Mutating an antibody Fv against transmembrane protein 229B

Target, transmembrane protein 229B: MFDQGPLSIWVRFYIYAIHGYFSEVMFTAAWEFVVNQNWKFPGNTSVWSLFIYGGSSLVMEQMYLRLNGKVPLLVRLLMYSMWIYLWEFSTGLLLTQFNACPWDYTPFEWDFLGLITLEYFPFWMLGTLINEKFLMKHTFRLHFVDTPDPAHNIEHASSNGCERKTK

Starting Fv, with heavy (HC) and light (LC) chains each numbered sequentially: VH: QVQLVQSGAEVKKPGASVKVSCKASGYDSLYHPIHWVRQAPGQGLEWMGYIYLLINRKSYHQNFKDRVTMTRDTSISTAYMELSRLRSDDTAVYYCARGPKSGGPKPGEPIWGQGTTVTVSS VL: DIVMSQSPSSLSASVGDRVTITCKSSQSVLYPPDGKNKLAWYQQKPGKSPKLLIYWADTLESGVPDRFSGSGSGTDFTLTISSLQPEDFATYYCQQYLYGPTFGQGTKLEIK

A model of the two together, with the target as the first chain:
Amino acid sequence: MFDQGPLSIWVRFYIYAIHGYFSEVMFTAAWEFVVNQNWKFPGNTSVWSLFIYGGSSLVMEQMYLRLNGKVPLLVRLLMYSMWIYLWEFSTGLLLTQFNACPWDYTPFEWDFLGLITLEYFPFWMLGTLINEKFLMKHTFRLHFVDTPDPAHNIEHASSNGCERKTK
Amino acid sequence: QVQLVQSGAEVKKPGASVKVSCKASGYDSLYHPIHWVRQAPGQGLEWMGYIYLLINRKSYHQNFKDRVTMTRDTSISTAYMELSRLRSDDTAVYYCARGPKSGGPKPGEPIWGQGTTVTVSS
Amino acid sequence: DIVMSQSPSSLSASVGDRVTITCKSSQSVLYPPDGKNKLAWYQQKPGKSPKLLIYWADTLESGVPDRFSGSGSGTDFTLTISSLQPEDFATYYCQQYLYGPTFGQGTKLEIK
Repeated sequence: MFDQGPLSIWVRFYIYAIHGYFSEVMFTAAWEFVVNQNWKFPGNTSVWSLFIYGGSSLVMEQMYLRLNGKVPLLVRLLMYSMWIYLWEFSTGLLLTQFNACPWDYTPFEWDFLGLITLEYFPFWMLGTLINEKFLMKHTFRLHFVDTPDPAHNIEHASSNGCERKTK
Repeated sequence: QVQLVQSGAEVKKPGASVKVSCKASGYDSLYHPIHWVRQAPGQGLEWMGYIYLLINRKSYHQNFKDRVTMTRDTSISTAYMELSRLRSDDTAVYYCARGPKSGGPKPGEPIWGQGTTVTVSS
Repeated sequence: DIVMSQSPSSLSASVGDRVTITCKSSQSVLYPPDGKNKLAWYQQKPGKSPKLLIYWADTLESGVPDRFSGSGSGTDFTLTISSLQPEDFATYYCQQYLYGPTFGQGTKLEIK
């Protein structure tokens, strides 16, 4: 199941992880600007987030493959968001045991133990929509191709002989 | 009617450690953070850190990070604060305070312990 | 750390007077996601633990007399006692709890 589409599971994990990491930097930069009017837009994230987003998205990928066409979009997004809360709580709890959890929702009114918060529900709904309709969709359409020998092509422009043989 | 009951006063020598306890009434205290705040004689209040008893989640202020250890015993709803390598300027009253419950309004710290006087002298 | 500065450092007033204590923070303590200023006021009498009076800058804690009021937003906050009573002799602290909590240096209120 994890080898769906042309890319290997490890490459799909990498794509999901990088984009989740990037999205967190962008979100925290926007948050810092809104809260503190900091025009430097400093973004903040943790190396742990790389693996958390990658792992979460791989599971969500498998949920999509089993639910698409059987369950309406809104219900799928609700299921993804519940998965995100379960995953965030579980990974946060694990990291807390090593004093290593990089997030803290205790300032929020509807948090649970500082590890998850209901105030983020709309952001998870939007994020899972983007993940399903953009990130996973395009990830399934990607594949590696064999690259023609670039050294042969380069030799033809100035030195002349080799380039013509390959063109 | 939640109460926080702290351990008794302690006298320590420089270089020693002290461990202060804070017993919270009721099982619902496991869902509340327990904050530790100290007050040197004639001085203001200084936040040291917090601990959630249920999941052992904790955060320490930078000034105490290398010397403070917060632990708990969930079976008796008790938080502990241990401060090592004591100095004379650690002489203070140490308070625990129960912060607001998860999943509700977040006021400040409405419930405080009675305080534990720790005296560090040669 | 967010530095909290209180003024005045001490104050003498008579029973029945209106008293105002100010608190300034080095950064805004407004939390835009919920729109609340994460600022509290505490009263501490000698030999006793602090007692919460005001949270969210302007909201009275249960059981606190309505002669106490809080106002302000962002970085500038005020605690007001509308008609001073003999039991109000104490030291008053402001506290931000948006990020790692910090307290003001305190204002000692003496009643003549």

Every structure and change in binding here is a prediction rather than a measurement.

1. The LC D34Y variant is predicted to bind the target about as well as the starting design. The aspartate has no lasting contact, whereas the tyrosine rests against target E109 and hydrogen-bonds to target W110. LC Y31 also gains a hydrogen bond to the target E109 backbone. These additions bring no clear benefit, and the starting design stays.

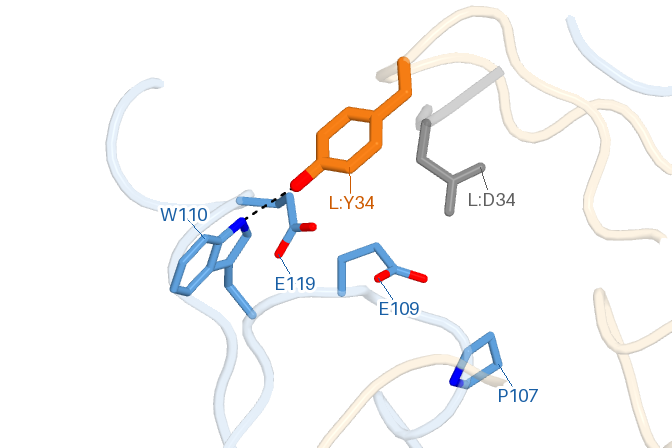
LC D34Y near target E109, W110 and E119, with the old side chain gray, the new one orange and target residues blue. In every panel, a dashed line is a polar contact in that particular model; the text counts only contacts that most of the models share.

2. LC L30F is expected to leave the complex essentially unchanged. Neither leucine nor phenylalanine makes a steady contact with the target, so the larger hydrophobic group apparently has nothing to act on. The mutation is not kept.

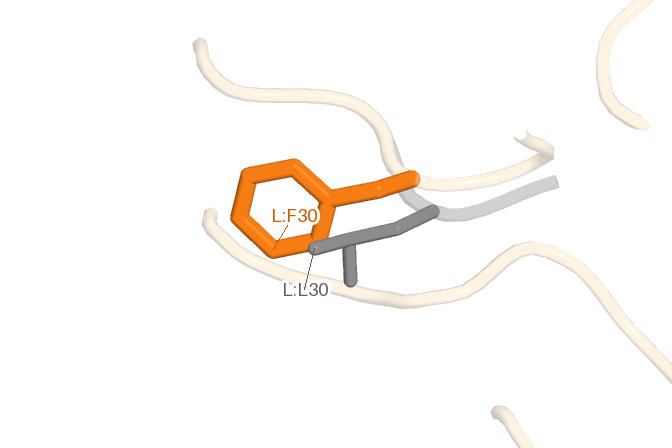
LC L30F, with no target residue close enough to be drawn.

3. If HC P105E is introduced, the predicted verdict is impaired binding. The proline, in CDR-H3, only grazes target E109, and with glutamate the model cannot place the antibody reliably. A negative charge beside target E109 may be unwelcome, or the loop may need the rigidity of proline. The proline stays.

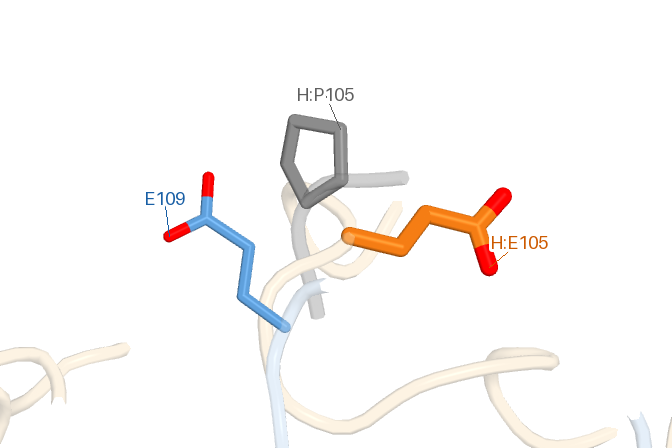
HC P105E beside target E109.

4. Upon HC K106P, HC P110D and LC D34Y together, the complex is predicted to form less readily. HC K106 lies against target F108 and E109 and forms a salt bridge with target D111, while proline there only brushes E109. HC position 110 makes no steady contact either way, and LC Y34 meets target E109 and W110, much as in step 1. New contacts elsewhere, including HC R57 with target L115, do not rescue the variant. Replacing the lysine plausibly contributes, but neither HC mutation is isolated. None of the three is kept.

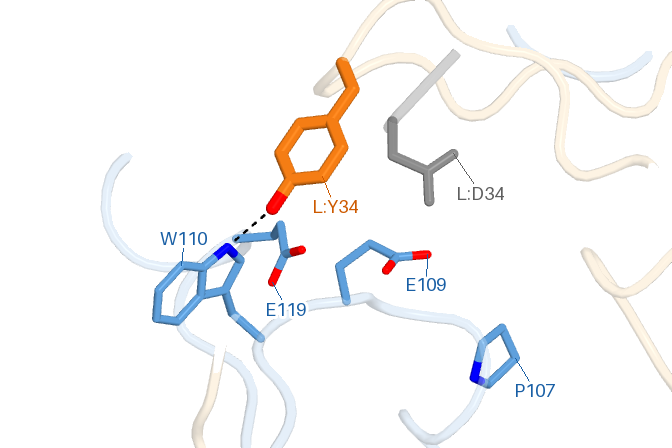
LC D34Y with target P107, E109, W110 and E119.

5. The HC I55T variant is predicted to bind worse. In CDR-H2, the isoleucine sits against a hydrophobic patch of target L93, L113 and L115. Threonine keeps the backbone hydrogen bond to target Q97 but no longer reaches L115, and HC R57 loses its hydrogen bond to target T96. A smaller, more polar side chain probably covers these leucines less well, and isoleucine stays.

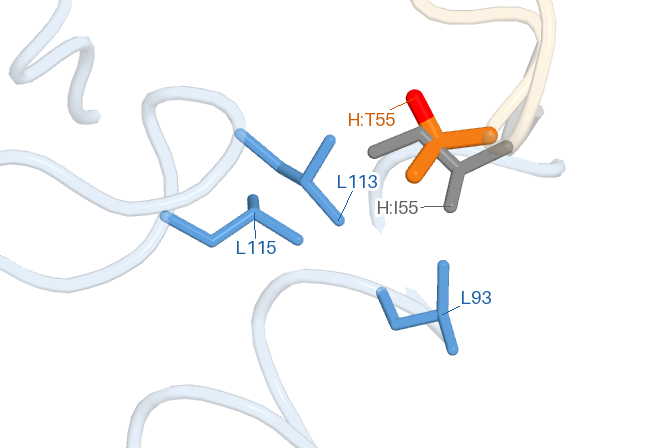
HC I55T against target L93, L113 and L115.

6. The combination of HC N56R, HC R57Q and HC K106N is expected to weaken the complex greatly. Beforehand, HC N56 skims target T96, HC R57 hydrogen-bonds to target T96 and the W103 backbone and pairs with D104, and HC K106 pairs with target D111. The variant has no trustworthy modelled placement, so its contacts cannot be read. Removing positive partners of the target's aspartates is a plausible cause, though the blame cannot be divided. The starting design remains the best design so far.

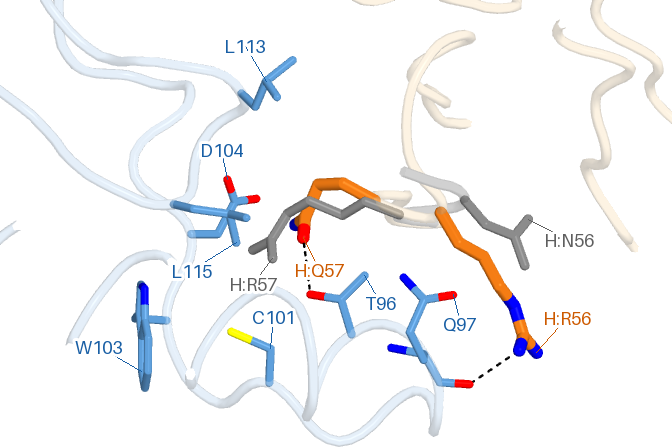
HC R57Q and HC N56R near target T96, Q97, W103 and D104.

7. If HC N56P, HC G103K and LC Y31F are introduced, the predicted verdict is improved binding. Where the asparagine only skims target T96, HC P56 nestles against T96 and Q97. HC K103 trades the glycine's backbone hydrogen bond with target D111 for contact with target W110. LC F31 meets target W31 and F108 just as the tyrosine does. Proline may steady CDR-H2, and lysine's long side chain can lie well along an aromatic ring, but no single mutation can claim the gain. All three are carried forward.

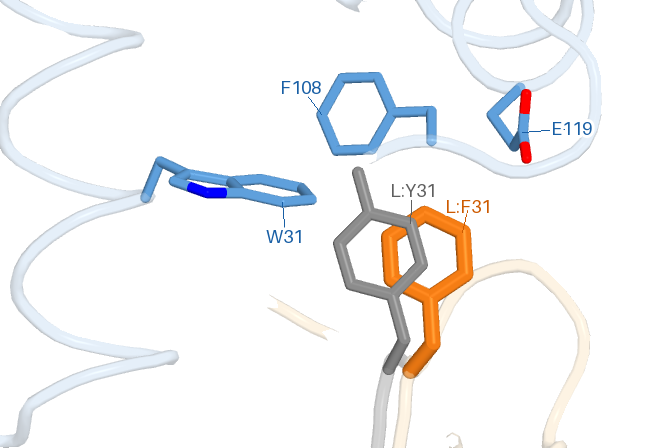
LC Y31F near target W31, F108 and E119, with the old binder laid onto the new pose.

8. Upon HC R57T, the modelled complex forms far less readily than with the best design so far. Arginine hydrogen-bonds to target T96 and the W103 backbone and makes a salt bridge with target D104. Threonine hardly reaches even T96, and a new contact between LC P32 and target V34 does not compensate. The site appears to need arginine's length and charged, hydrogen-donating tip, and arginine stays.

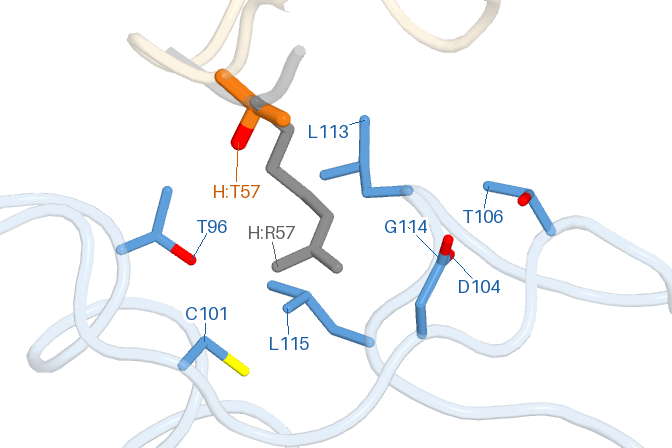
HC R57T near target T96, D104 and T106.

9. The LC P33K variant is predicted to bind worse. Proline touches target W31, while lysine keeps that contact, adds target F108 and Y120, and hydrogen-bonds to Y120. Elsewhere, LC W56 loses its hydrogen bond to target E109. The richer local contacts do not explain the decline; perhaps proline holds CDR-L1 in a useful shape. The mutation is dropped.

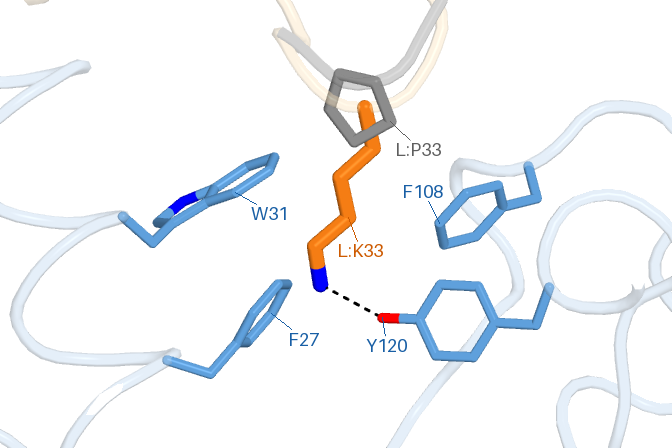
LC P33K near target W31, F108 and Y120, with the old binder laid onto the new pose.

10. Together, HC K103G, HC K106P and LC F31Y are expected to weaken the complex. Two of these undo parts of step 7: HC G103 gives up target W110 for a backbone hydrogen bond to target E109, and LC Y31 touches target F108 but not W31. HC K106 by now only grazes target F112, and proline there has no steady contact. HC L54 loses target L113 and LC W56 its hydrogen bond to target E109, although HC R57 gains one to the target G114 backbone. The causes cannot be separated, and the step 7 design stands.

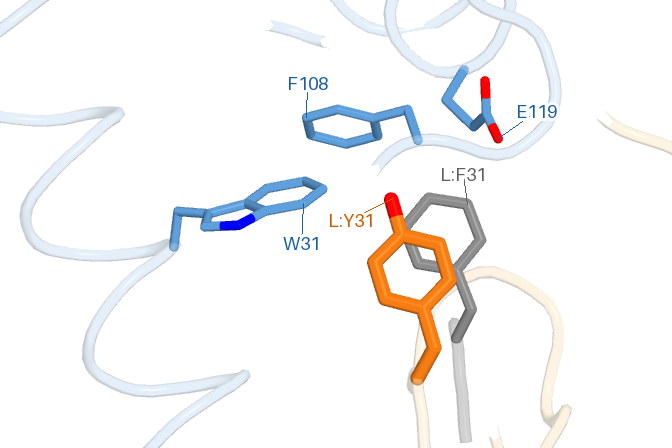
LC F31Y near target W31, F108 and E119.

11. If HC P110N is introduced, the predicted verdict is no real change in binding. Neither residue engages the target steadily, which suggests that this end of CDR-H3 has some tolerance for substitution. The mutation is not carried forward.

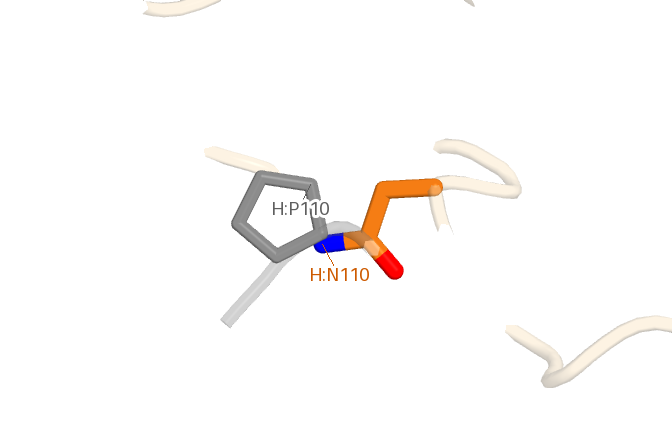
HC P110N, with no target residue close enough to be drawn.

12. Upon HC P105L, LC W56S and LC Y99T, the complex is predicted to form less readily. HC L105 touches target W110 as the proline does. LC S56 loses the tryptophan's packing and hydrogen bond with target E109, and LC T99 loses faint contacts with target W31 and P107. HC K103 gains contacts with target T106 and E109, but HC L54 and R57 no longer lean on target L113 and T96, respectively. Shrinking two aromatic residues may loosen the fit, though this step isolates neither. All three are dropped.

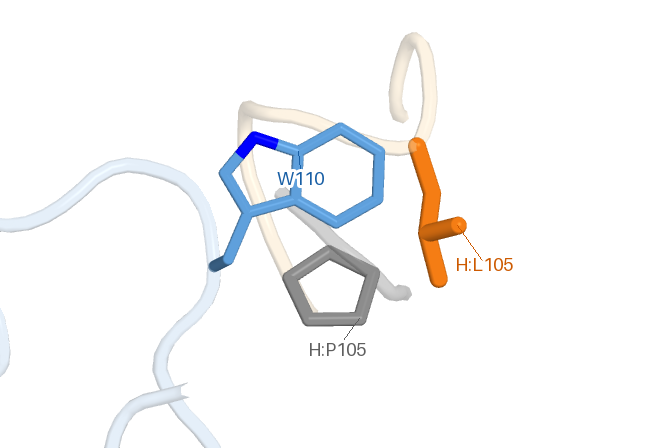
HC P105L beside target W110, with the old binder laid onto the new pose.

13. The HC R57P variant is predicted to bind far worse. No dependable arrangement of the complex emerges. Proline cannot supply arginine's hydrogen bonds to target T96 and W103 or its salt bridge with target D104, and it may also distort the backbone. Read with step 8, this points to loss of the arginine as the shared problem, and it stays.

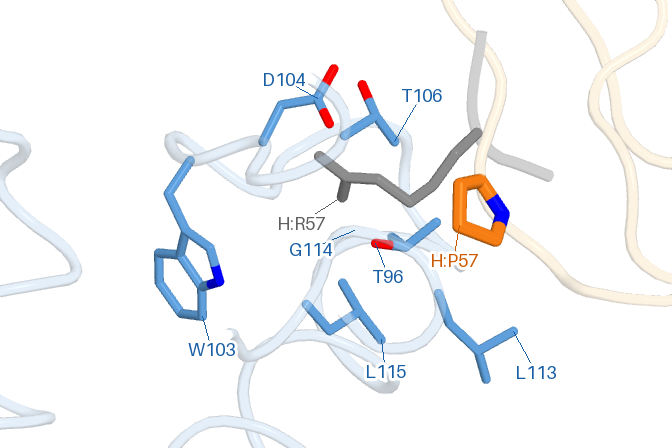
HC R57P near target T96, W103 and D104.

14. HC G99F is expected to strengthen the complex. Neither glycine nor phenylalanine has a steady target contact, so the effect seems indirect. Nearby, HC K101 gains hydrogen bonds to the backbone of target T106 and F108, while HC R57 stops resting against target T96. A bulky residue in place of flexible glycine at the base of CDR-H3 may position the loop better. This becomes the best design so far.

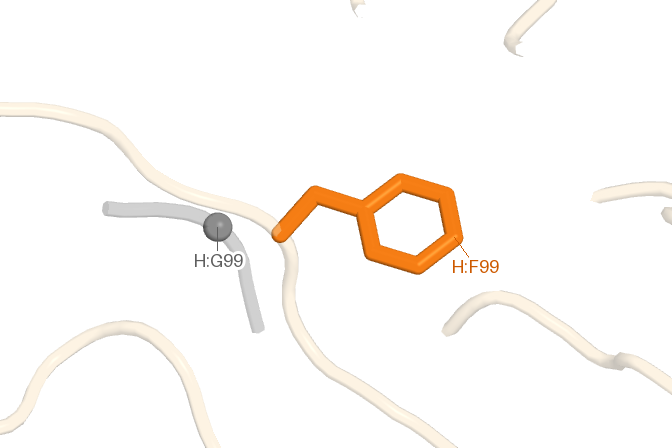
HC G99F, with no target residue close enough to be drawn.

15. If LC D34Y is introduced into this design, the predicted verdict is improved binding. The aspartate now sits near the like charges of target E109 and E119. Tyrosine lies against both and hydrogen-bonds to E119, probably replacing repulsion with useful contact. LC S28 also gains contact with target V35, including a hydrogen bond to its backbone, and HC K103 meets target E109. The same mutation is neutral in step 1, so its value evidently depends on the surrounding design. This time it is kept.

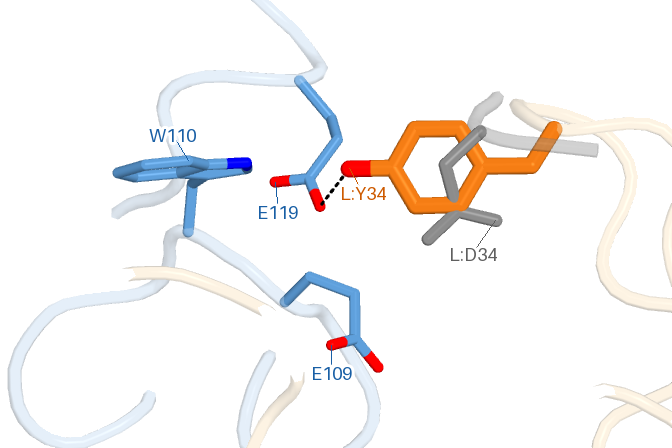
LC D34Y near target E109, W110 and E119.

16. Upon LC W56N, the modelled complex forms less readily. The CDR-L2 tryptophan lies against target E109, whereas asparagine makes no steady contact. HC Y50 also loses its contact with target T106, though HC K103 gains a backbone hydrogen bond to target E109. As with serine in step 12, a small polar residue seems unable to replace the broad ring. Tryptophan stays.

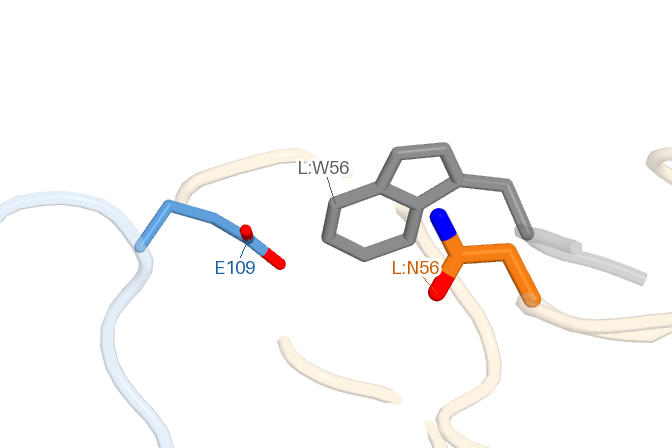
LC W56N beside target E109.

17. The variant with HC Y52F, LC P32R and LC Y97L is predicted to bind far worse. Lacking the hydroxyl, HC F52 touches target T106 and L113 but loses hydrogen bonds to target T106 and the G114 backbone. LC R32 leaves the proline's nonpolar site on target W31, V34 and V35 for a salt bridge with target E32 and a backbone hydrogen bond to target N36. LC L97 loses a glancing contact with target E109. Despite some gains elsewhere, HC Y50 loses target D104 and T106, and HC I55 loses target L115. Disruption of both CDR-H2 and CDR-L1 may be responsible, but no mutation is isolated, and none is kept.

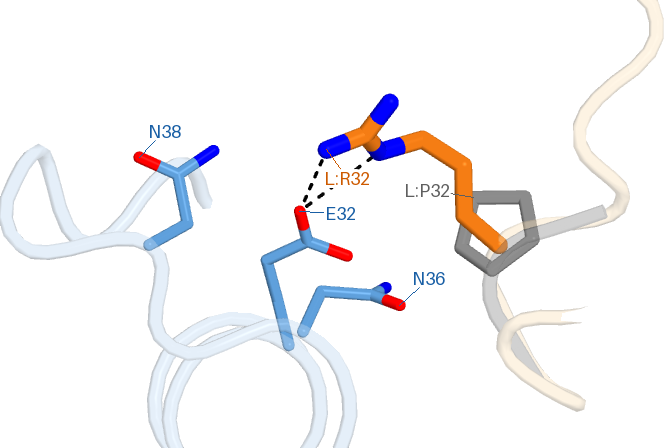
LC P32R near target E32, N36 and N38, with the old binder laid onto the new pose.

The best design overall comes from step 15. It carries HC N56P, G99F and G103K with LC Y31F and D34Y, and it is predicted to bind far better than the start, through a confidently modelled interface.

Final Fv: VH: QVQLVQSGAEVKKPGASVKVSCKASGYDSLYHPIHWVRQAPGQGLEWMGYIYLLIPRKSYHQNFKDRVTMTRDTSISTAYMELSRLRSDDTAVYYCARFPKSKGPKPGEPIWGQGTTVTVSS VL: DIVMSQSPSSLSASVGDRVTITCKSSQSVLFPPYGKNKLAWYQQKPGKSPKLLIYWADTLESGVPDRFSGSGSGTDFTLTISSLQPEDFATYYCQQYLYGPTFGQGTKLEIK

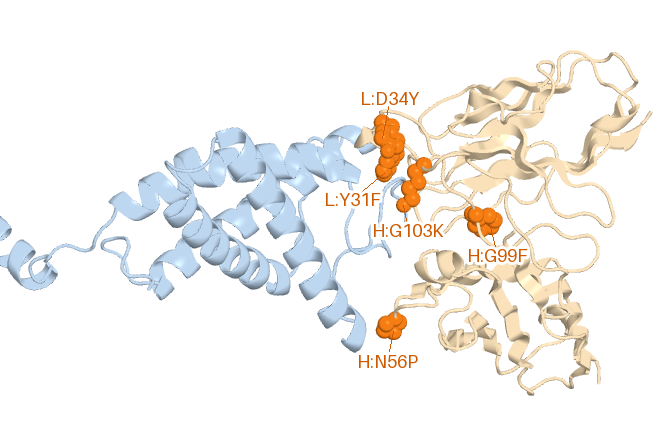
The final complex, with the target pale blue, the binder pale orange and side chains that differ from the start as orange spheres.

Against this target, the predictions favor a CDR-H2 built around HC R57, whose long, positive side chain reaches target D104 and the W103 backbone. Beside it they favor hydrophobic HC I55 on target L93, L113 and L115. The tyrosines HC Y50 and Y52 supply hydrogen bonds and HC P56 fits against target T96 and Q97, though these are not tested singly.

Around the target's acidic E109, D111 and E119, the predictions favor lysines and aromatic rings: HC K101 and K103, and LC K38, Y34 and W56. Phenylalanine at HC 99 appears to help indirectly. The nonpolar surface of target W31, V34, V35 and F108 is met by the rings of LC F31, P32 and P33.

The predictions argue against replacing HC R57, putting small polar residues at HC 55 or LC 56, placing acidic residues near target E109 and E119, and casually swapping the prolines at HC 105 and LC 33. Added contacts alone do not ensure better predicted binding, and a neutral mutation can be worth retrying once the rest of the interface has changed.